A tryptophan stands out on the β-sheet of this target, a cupin type-2 domain-containing protein from Actinomycetes. Together with a phenylalanine and several valines and isoleucines, it forms a largely hydrophobic site with acidic residues at its margins.

Target sequence: MSASTAPVSAVDLAAGEIDEGVAVDVPDAGEGVGVTFREITLAPGASTGVHCHHGQLIAVVQAGALTHYADTHPGGVRVYAAGEAIIEGAYYPHEGVNEGEEPVVLWVTYIIPEGEPLAETDLARCDP

The starting design was a 69-residue minibinder: RSRRYVALRGTVIVNTRDEEGKVDVRVYRLEEVELDDDDLPRVKVPENYRIIQVLVFEEDGTIKLRRLQ

Here is the predicted structure of the unmutated complex.
């Protein structure tokens, strides 16, 4: 059983000036971006803790329902059910919590500048 | 000192998994792949891997997500 949490994949992406569009904003530090895919399971009651990302995170809920706390939501919170997608922009603090009674399974694609961690827990660095 | 950003418009990300649960990620330009009516790409998949998720970043900014199980 593979336990890899962060396969390294360096791929060339289309580059250009940012137009208004989908919130796929990845800061360009001149070193390119990596794309990583992970399956994350949260047991009932588990939390990701408050964090942000140095780039874009696109998650699909495969099972369960994820309670997602972020100031970007009306009312500060949104519940994502199985089949729904979560798009997290660069540097916005947020927290995912499994407030239900069944496991939450997420399929997560991280589009993060090379050399940065997949998740940032030093909230002083979370400044959109 | 403003941040510069890279937009993924015109990109297809294909997430695959083998029989043991190992994952592999392939990234294509949208113009280089053929997508069927269900937004599934006609691409070579490594031996013993299968496509489990496709993300399509359209030129107009639309993101399409396709899950296969």
């Amino acid at each position: 059983m593979s336990a890899s949490t962060a396969p390294v994949s360096a791929v060339d992406l289309a580059a250009g000036e940012i137009d208004e569009g989908v919130a796929v904003d990845v800061p360009d530090a001149g070193e390119g971006v990596g794309v990583t895919f992970r399956e994350i399971t949260l047991a009932p009651g588990a939390s990701t803790g408050v964090h942000c990302h140095h780039g874009q995170l696109i998650a699909v809920v495969q099972a369960g329902a994820l309670t997602h706390y972020a100031d970007t939501h009306p009312g500060g919170v949104r519940v994502y059910a199985a089949g729904e997608a979560i798009i997290e922009g660069a540097y916005y603090p947020h927290e995912g919590v499994n407030e239900g009674e069944e496991p939450v399974v997420l399929w997560v694609t991280y589009i993060i500048p090379e050399g940065e961690p997949l998740a940032e827990t030093d909230l002083a660095r979370c400044d959109p | 000192r403003s941040r510069r950003y890279v937009a993924l418009r015109g990109t297809v990300i294909v997430n695959t998994r083998d029989e043991e649960g190992k994952v592999d990620v392939r990234v294509y330009r949208l113009e280089e792949v053929e997508l069927d009516d269900d937004d599934l790409p006609r691409v070579k998949v490594p031996e013993n891997y299968r496509i489990i998720q496709v993300l399509v970043f359209e030129e107009d900014g639309t993101i399409k997500l396709r899950r296969l199980q």

All structures and outcomes described here are computed predictions, and none has been checked by experiment.

In the starting model, the binder's first strand and the loop before it formed backbone hydrogen bonds with target Val26 and Asp28. Its second and third strands covered target Val35 and Phe37, and its fourth lay against target Trp107 and Ile58. Each round made replacements in the reference, meaning the best design up to that point.

## Round 1: positions 5, 13 and 25

Tyr5Phe, Ile13Met and Val25Leu together came out behind the starting design in the prediction. Binder Tyr5 had rested on target residues Asp25 to Pro27, Ile13 on target Val35, Thr109 and Ile111, and Val25 on target Val35 and Phe37. The variant could not be placed reliably. Losing two β-branched residues, which generally suit strands, may have mattered, but no single replacement can be blamed.

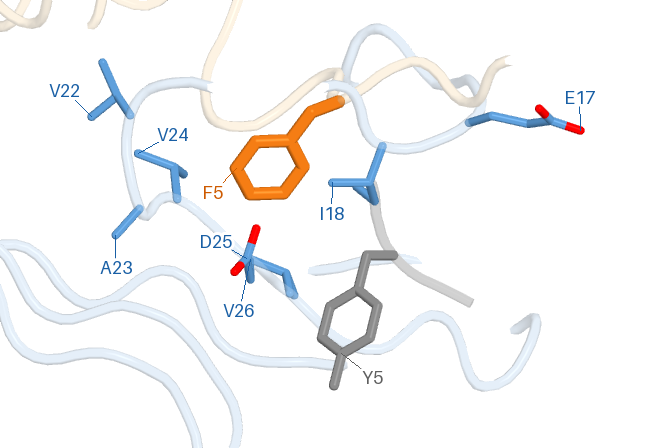
Tyr5Phe overlaid on the reference pose near target Val24, Asp25 and Val26, with the old side chain gray, the new one orange and target residues blue. Each close-up shows one of several predicted models, with close polar atoms joined by dashes; some don't hold up in repeat predictions, and the text doesn't count them.

## Round 2: positions 23, 25 and 58

Computed binding went up with Val23Ile, Val25Thr and Glu58Tyr, and this variant became the reference. On the binder's third strand, Ile23 kept the contact with target Phe37, while Thr25 stayed on target Val35 but left Phe37. Position 58 had no consistent partner before or after, and binder Leu65 gained packing against target Ile58. Both third-strand replacements preserve β-branching, which plausibly suited the sheet, though the credit cannot be divided.

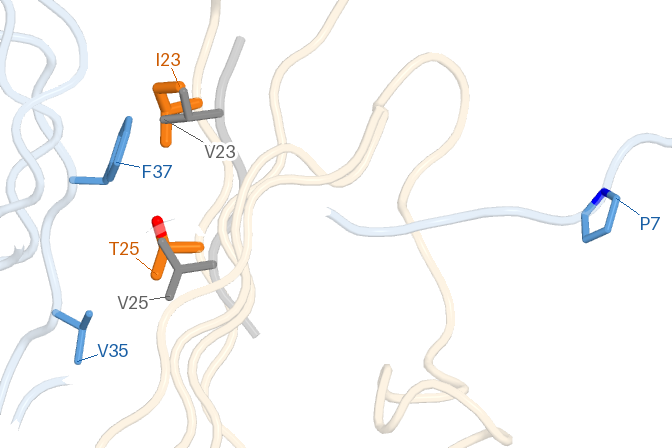
Val25Thr and Val23Ile with target Pro7, Val35 and Phe37.

## Round 3: positions 8 and 63

Leu8Tyr with Ile63Gly was strongly disfavored by the calculation. From a binder loop, Leu8 had nestled among target Val24, Val26, Gln56 and Ile111, while Ile63 on the fifth strand had paired its backbone with target Gly16. No dependable pose emerged. Tyrosine may have been too large for that niche, or glycine may have loosened the strand.

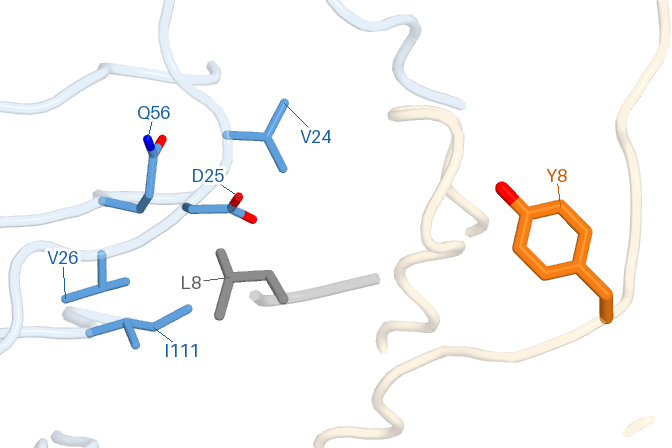
Leu8Tyr overlaid on the reference pose among target Val24, Val26, Gln56 and Ile111.

## Round 4: positions 25 and 61

The modelled interaction got much weaker with Thr25Leu and Gly61Met. Binder Thr25 had lain against target Val35, and Gly61 had only grazed target Ile18; the new contacts were too uncertain to read. Leucine at 25 had now appeared in two losing variants, hinting that a compact side chain fits better, although it was never tried alone.

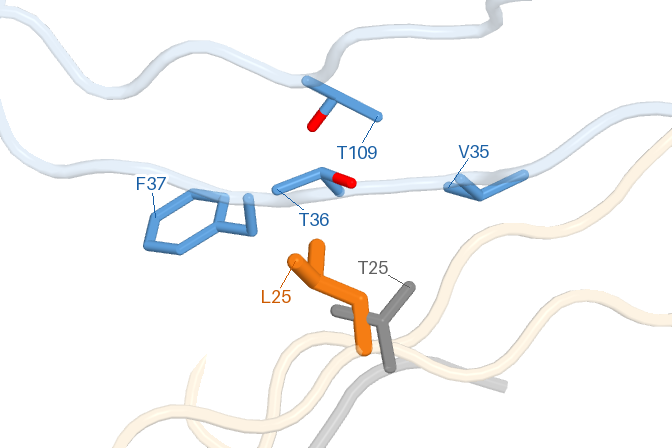
Thr25Leu superimposed on the reference pose beside target Val35, Phe37 and Thr109.

## Round 5: positions 15 and 65

Asn15Gln and Leu65Lys were predicted to destabilize the complex severely. Binder Asn15, on the second strand, had touched target Phe37 and hydrogen-bonded to target Thr109. Binder Leu65 had covered target Ile58 and Val60 while its backbone paired with target Leu13 and Ala14. Without a trustworthy pose, the explanation is inference: lysine would put a charge on a greasy patch, and the longer glutamine might overshoot the threonine.

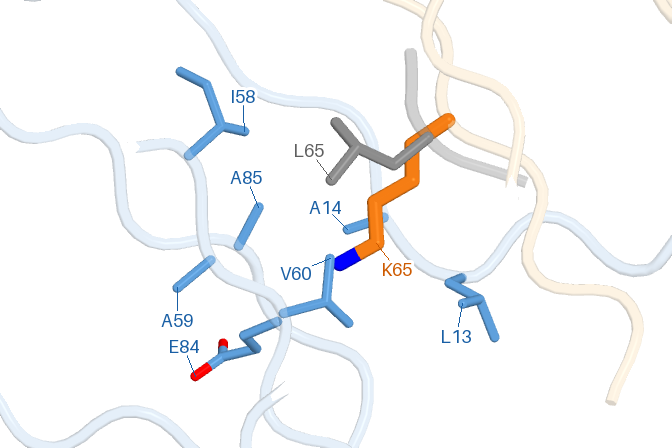
Leu65Lys overlaid on the reference pose near target Leu13, Ala14, Ile58 and Val60.

## Round 6: positions 9, 40 and 65

Arg9Leu, Leu40Pro and Leu65Phe sent computed binding sharply down. Of the two binder loop residues, Arg9 had lacked a regular partner and Leu40 had touched target Ala10. The variant's placement was uncertain. Phenylalanine at 65 kept the hydrophobic character but may have crowded target Ile58 and Val60; equally, proline could have distorted its loop.

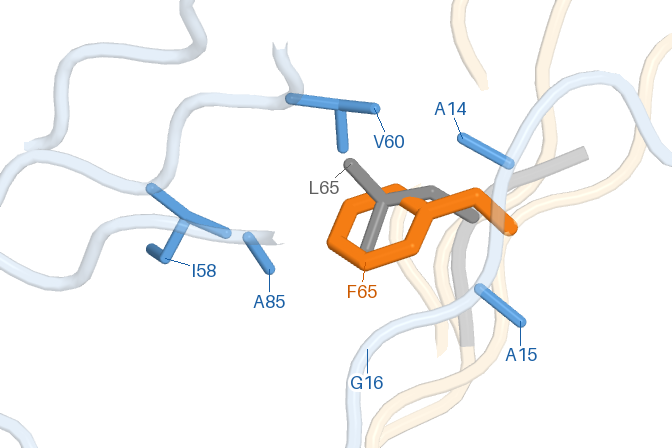
Leu65Phe with target Ala14, Ile58, Val60 and Ala85.

## Round 7: positions 5, 17 and 52

The combination of Tyr5Trp, Arg17Lys and Ile52Glu fell far behind in the prediction. It altered binder Tyr5 on the first strand, the salt bridge from Arg17 to target Glu39, and the packing of Ile52 against target Phe37 and Trp107. A carboxylate against those aromatic rings is a likely liability, but there was no reliable pose to support that reading.

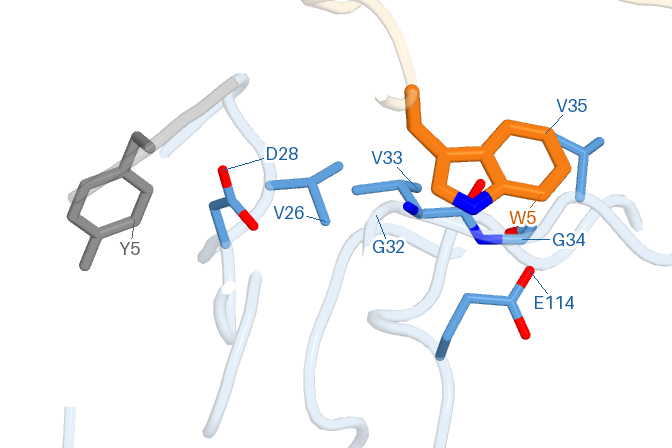
Tyr5Trp superimposed on the reference pose near target Val26, Asp28, Val33 and Val35.

## Round 8: positions 4 and 17

With Arg4His and Arg17Lys, the modelled interaction got weaker. Binder His4 retained the backbone hydrogen bond to target Asp28 but lost arginine's salt bridge to it, and Lys17 no longer held target Glu39. Since lysine is also positive, arginine's reach and forked guanidinium group may matter at 17, although the two losses cannot be weighed separately.

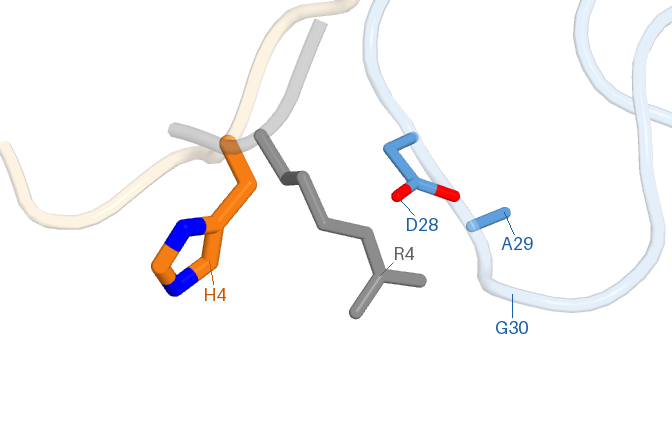
Arg4His beside target Asp28, Ala29 and Gly30.

## Round 9: positions 5 and 6

The calculation disfavored Tyr5His with Val6Pro. Binder His5 still lay on target Val26 and Pro27 but had left Asp25. Proline has no amide hydrogen to donate, and the backbone bond between binder position 6 and target Val26 disappeared. The binder also shifted, and its Arg3 came off target Tyr91, consistent with disrupted strand pairing.

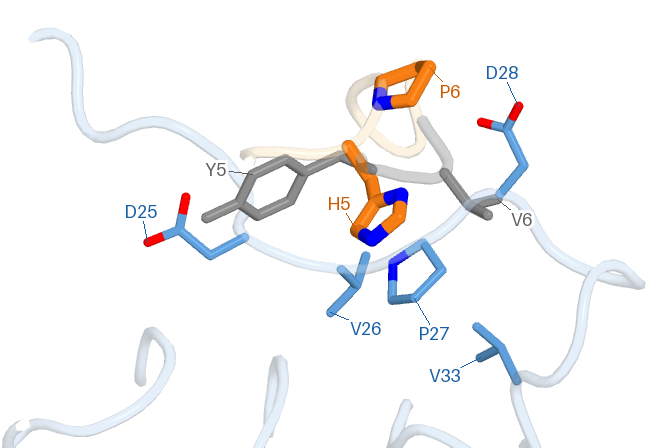
Tyr5His and Val6Pro along target Asp25, Val26, Pro27 and Asp28.

## Round 10: positions 15 and 67

Asn15His and Arg67Ala were predicted to stabilize the complex, and both were carried forward. Binder His15 did what asparagine had done, contacting target Phe37 and hydrogen-bonding to Thr109. Binder Ala67 kept target Leu13 but gave up Trp107 and a backbone bond to Val11. Binder Ile13 also lost target Thr109, and Arg17 its salt bridge. An imidazole ring may suit the neighboring phenylalanine, but these contacts do not explain the gain.

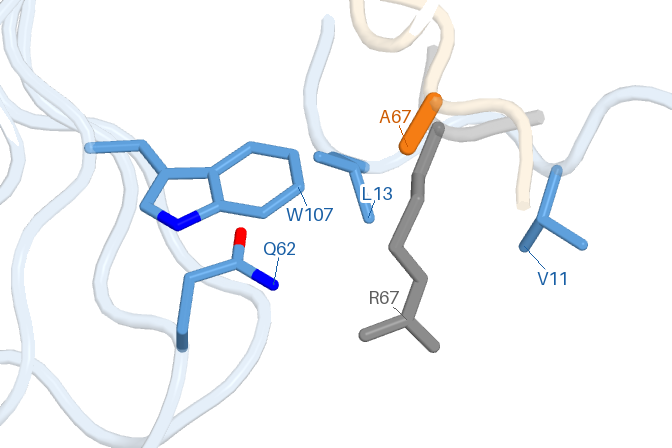
Arg67Ala with target Val11, Leu13, Gln62 and Trp107.

## Round 11: positions 15 and 66

Against the new reference, His15Leu and Arg66Tyr lowered computed binding greatly. Binder Arg66 had made no lasting contact, whereas His15 had bonded to the hydroxyl of target Thr109, which a leucine side chain cannot do. That makes position 15 the likelier cause, though the variant gave no interpretable pose.

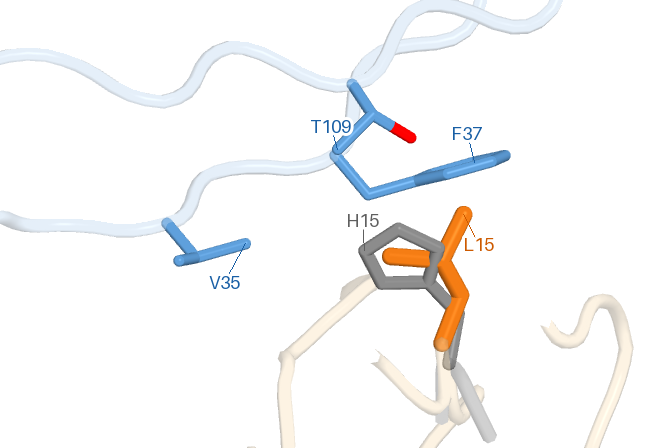
His15Leu overlaid on the reference pose near target Val35, Phe37 and Thr109.

## Round 12: positions 6 and 40

Val6Lys with Leu40Phe came out far behind in the prediction. Binder Val6 had paired with the backbone of target Val26 and leaned on Asp28; Lys6 merely brushed Val26. The binder moved, and its Arg3 lost a hydrogen bond to the backbone of target Asp127. Position 40 had no settled contact in either form, so suspicion falls on the first strand.

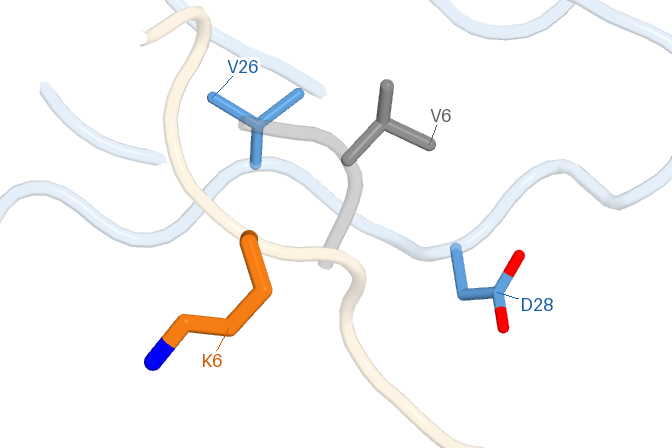
Val6Lys beside target Val26 and Asp28.

## Round 13: positions 65 and 66

A large destabilization was predicted for Leu65Asn and Arg66Met. Binder Leu65 had sat on target Val60, while Arg66 had no fixed partner. The variant could not be positioned with confidence, but as with lysine earlier, a polar side chain at 65 seems a poor match for this hydrophobic surface.

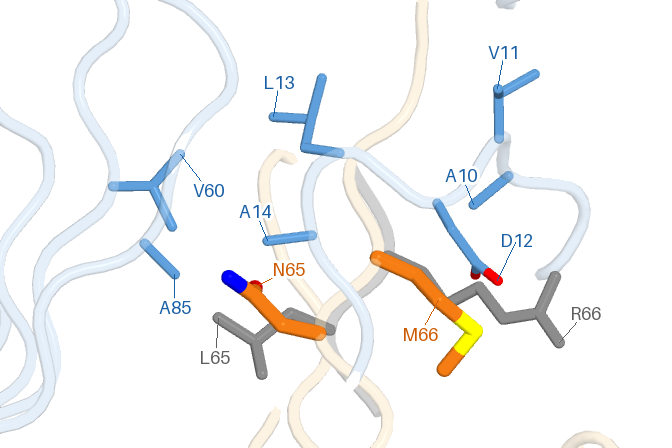
Leu65Asn and Arg66Met with target Asp12, Leu13, Ala14 and Val60.

## Round 14: positions 13 and 68

Ile13Phe and Leu68Tyr made the modelled interaction much weaker. Binder Phe13 still met target Val35 and Ile111, Tyr68 now skimmed target Trp107, and Gln53 gained target Phe37. However, binder Val27 lost target Val35, and Arg3 lost its bond to target Asp127. The bulkier ring at 13 may have kept its own contacts at the expense of others.

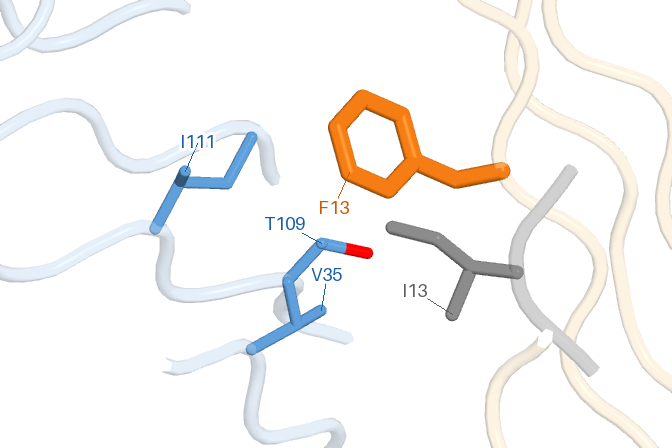
Ile13Phe against target Val35, Thr109 and Ile111.

## Round 15: positions 4 and 15

Arg4Ile with His15Trp was heavily disfavored by the calculation. Binder Arg4 had bonded through its backbone to target Asp28, and His15 had fitted against target Phe37 and Thr109. No convincing pose remained. Tryptophan may be too big for a site that accepted asparagine and histidine, though the loop replacement could also have contributed.

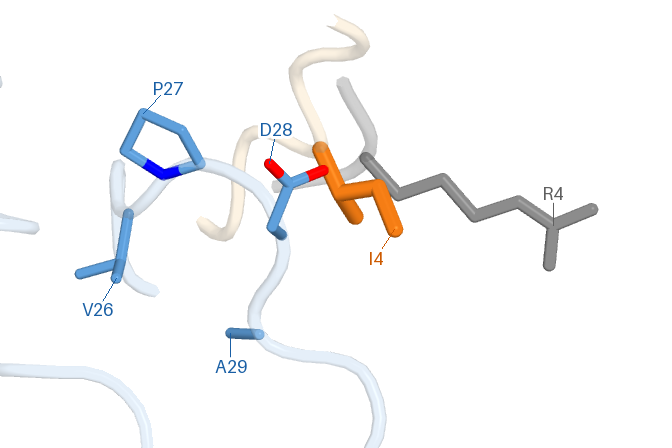
Arg4Ile near target Val26, Pro27, Asp28 and Ala29.

## Round 16: position 65

Leu65Ile alone raised computed binding and gave a new reference. Binder Ile65 kept the packing on target Val60 and restored backbone hydrogen bonds to target Leu13 and Ala14, which leucine had made in an earlier reference. Isoleucine's stronger preference for β-strands probably steadied this pairing while preserving the size and hydrophobicity of the side chain.

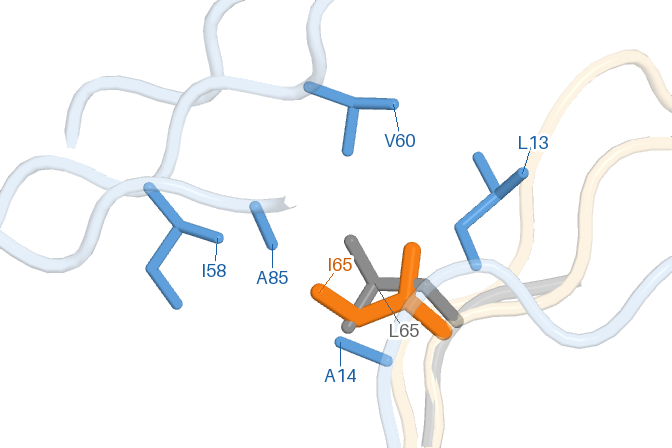
Leu65Ile with target Leu13, Ala14, Ile58 and Val60.

## Round 17: position 62

Thr62Ser left computed binding essentially unchanged, so the reference kept threonine. Neither residue at this fifth-strand position of the binder engaged the target consistently, which is presumably why removing a methyl group mattered so little.

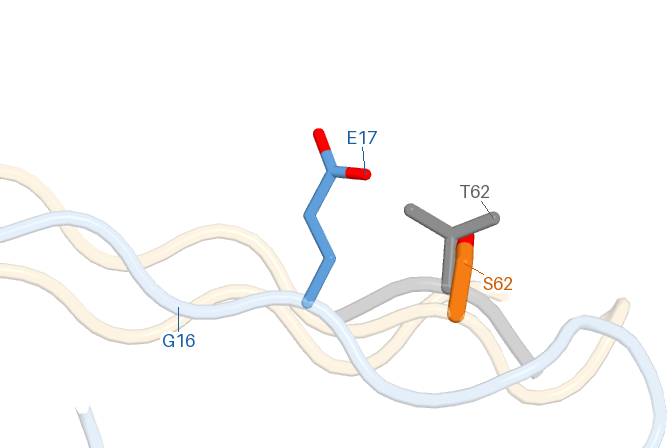
Thr62Ser near target Gly16 and Glu17.

## Round 18: positions 53 and 66

Gln53Leu and Arg66Val came out ahead in the prediction and were retained. On the binder's fourth strand, Gln53 had contacted only target Trp107, whereas Leu53 spanned both Trp107 and Phe37. Binder Val66 gave up arginine's salt bridge with target Asp12 and only grazed that residue and Val11. Binder Leu55 gained target Thr109, while Ile65 lost target Val60. Better hydrophobic cover of the aromatic pair may have outweighed the losses, but neither replacement was tested alone.

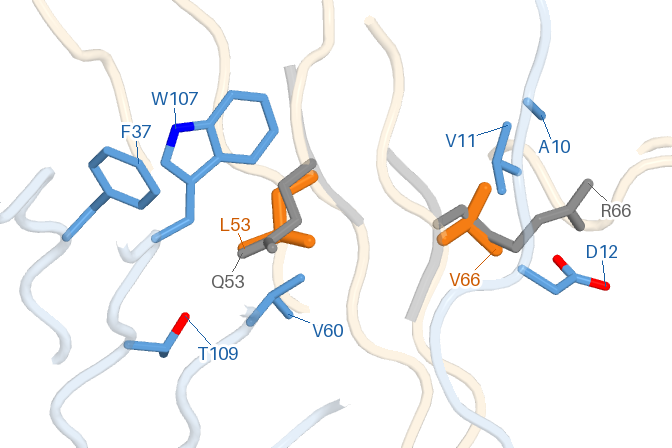
Gln53Leu and Arg66Val with target Val11, Asp12, Phe37 and Trp107.

## The final design

The design from round 18 was the best overall, far ahead of the start in the prediction and with a confidently modelled interface. It carried Asn15His, Val23Ile, Val25Thr, Gln53Leu, Glu58Tyr, Leu65Ile, Arg66Val and Arg67Ala.

Final sequence: RSRRYVALRGTVIVHTRDEEGKIDTRVYRLEEVELDDDDLPRVKVPENYRIILVLVFYEDGTIKIVALQ

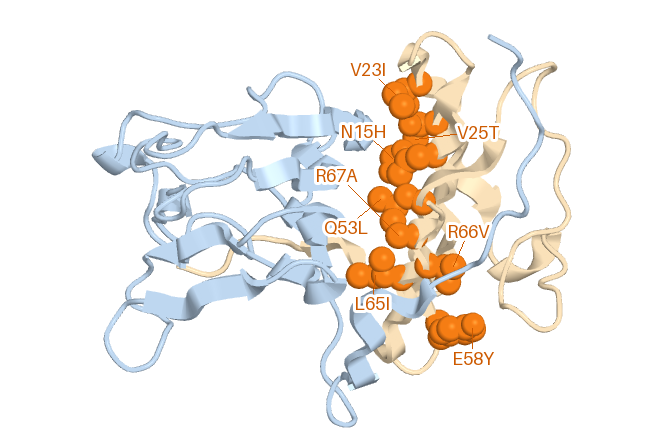
The whole final complex, with the target pale blue, the binder pale orange and side chains that differ from the start as orange spheres.

## What this target wants

The predictions favored moderately sized aliphatic side chains over the target's hydrophobic sheet. In the final model, binder Ile52 and Leu53 covered target Phe37 and Trp107, Ile23 joined them on Phe37, and Leu8 and Ile13 met target Ile111. Polar groups fitted where they had a partner: binder histidine or asparagine at 15 for target Thr109, and Arg17, its salt bridge restored, for target Glu39.

They also favored backbone pairing at both ends of the binder, with Arg4 and Val6 bonded to target Asp28 and Val26, and Ile63 and Ala67 to target Gly16 and Val11. Isoleucine at binder position 65 was the only gain isolated to one replacement, although its contacts did not persist in the final model.

The disfavored variants carried proline or lysine at binder position 6, large aromatics at 8, 13, 15 or 65, leucine at 15 or 25, or polar side chains at 52 or 65. Each came with other replacements, so these warnings are provisional. Taken together, the predictions favored keeping the strands paired and covering the hydrophobic surface closely without crowding it.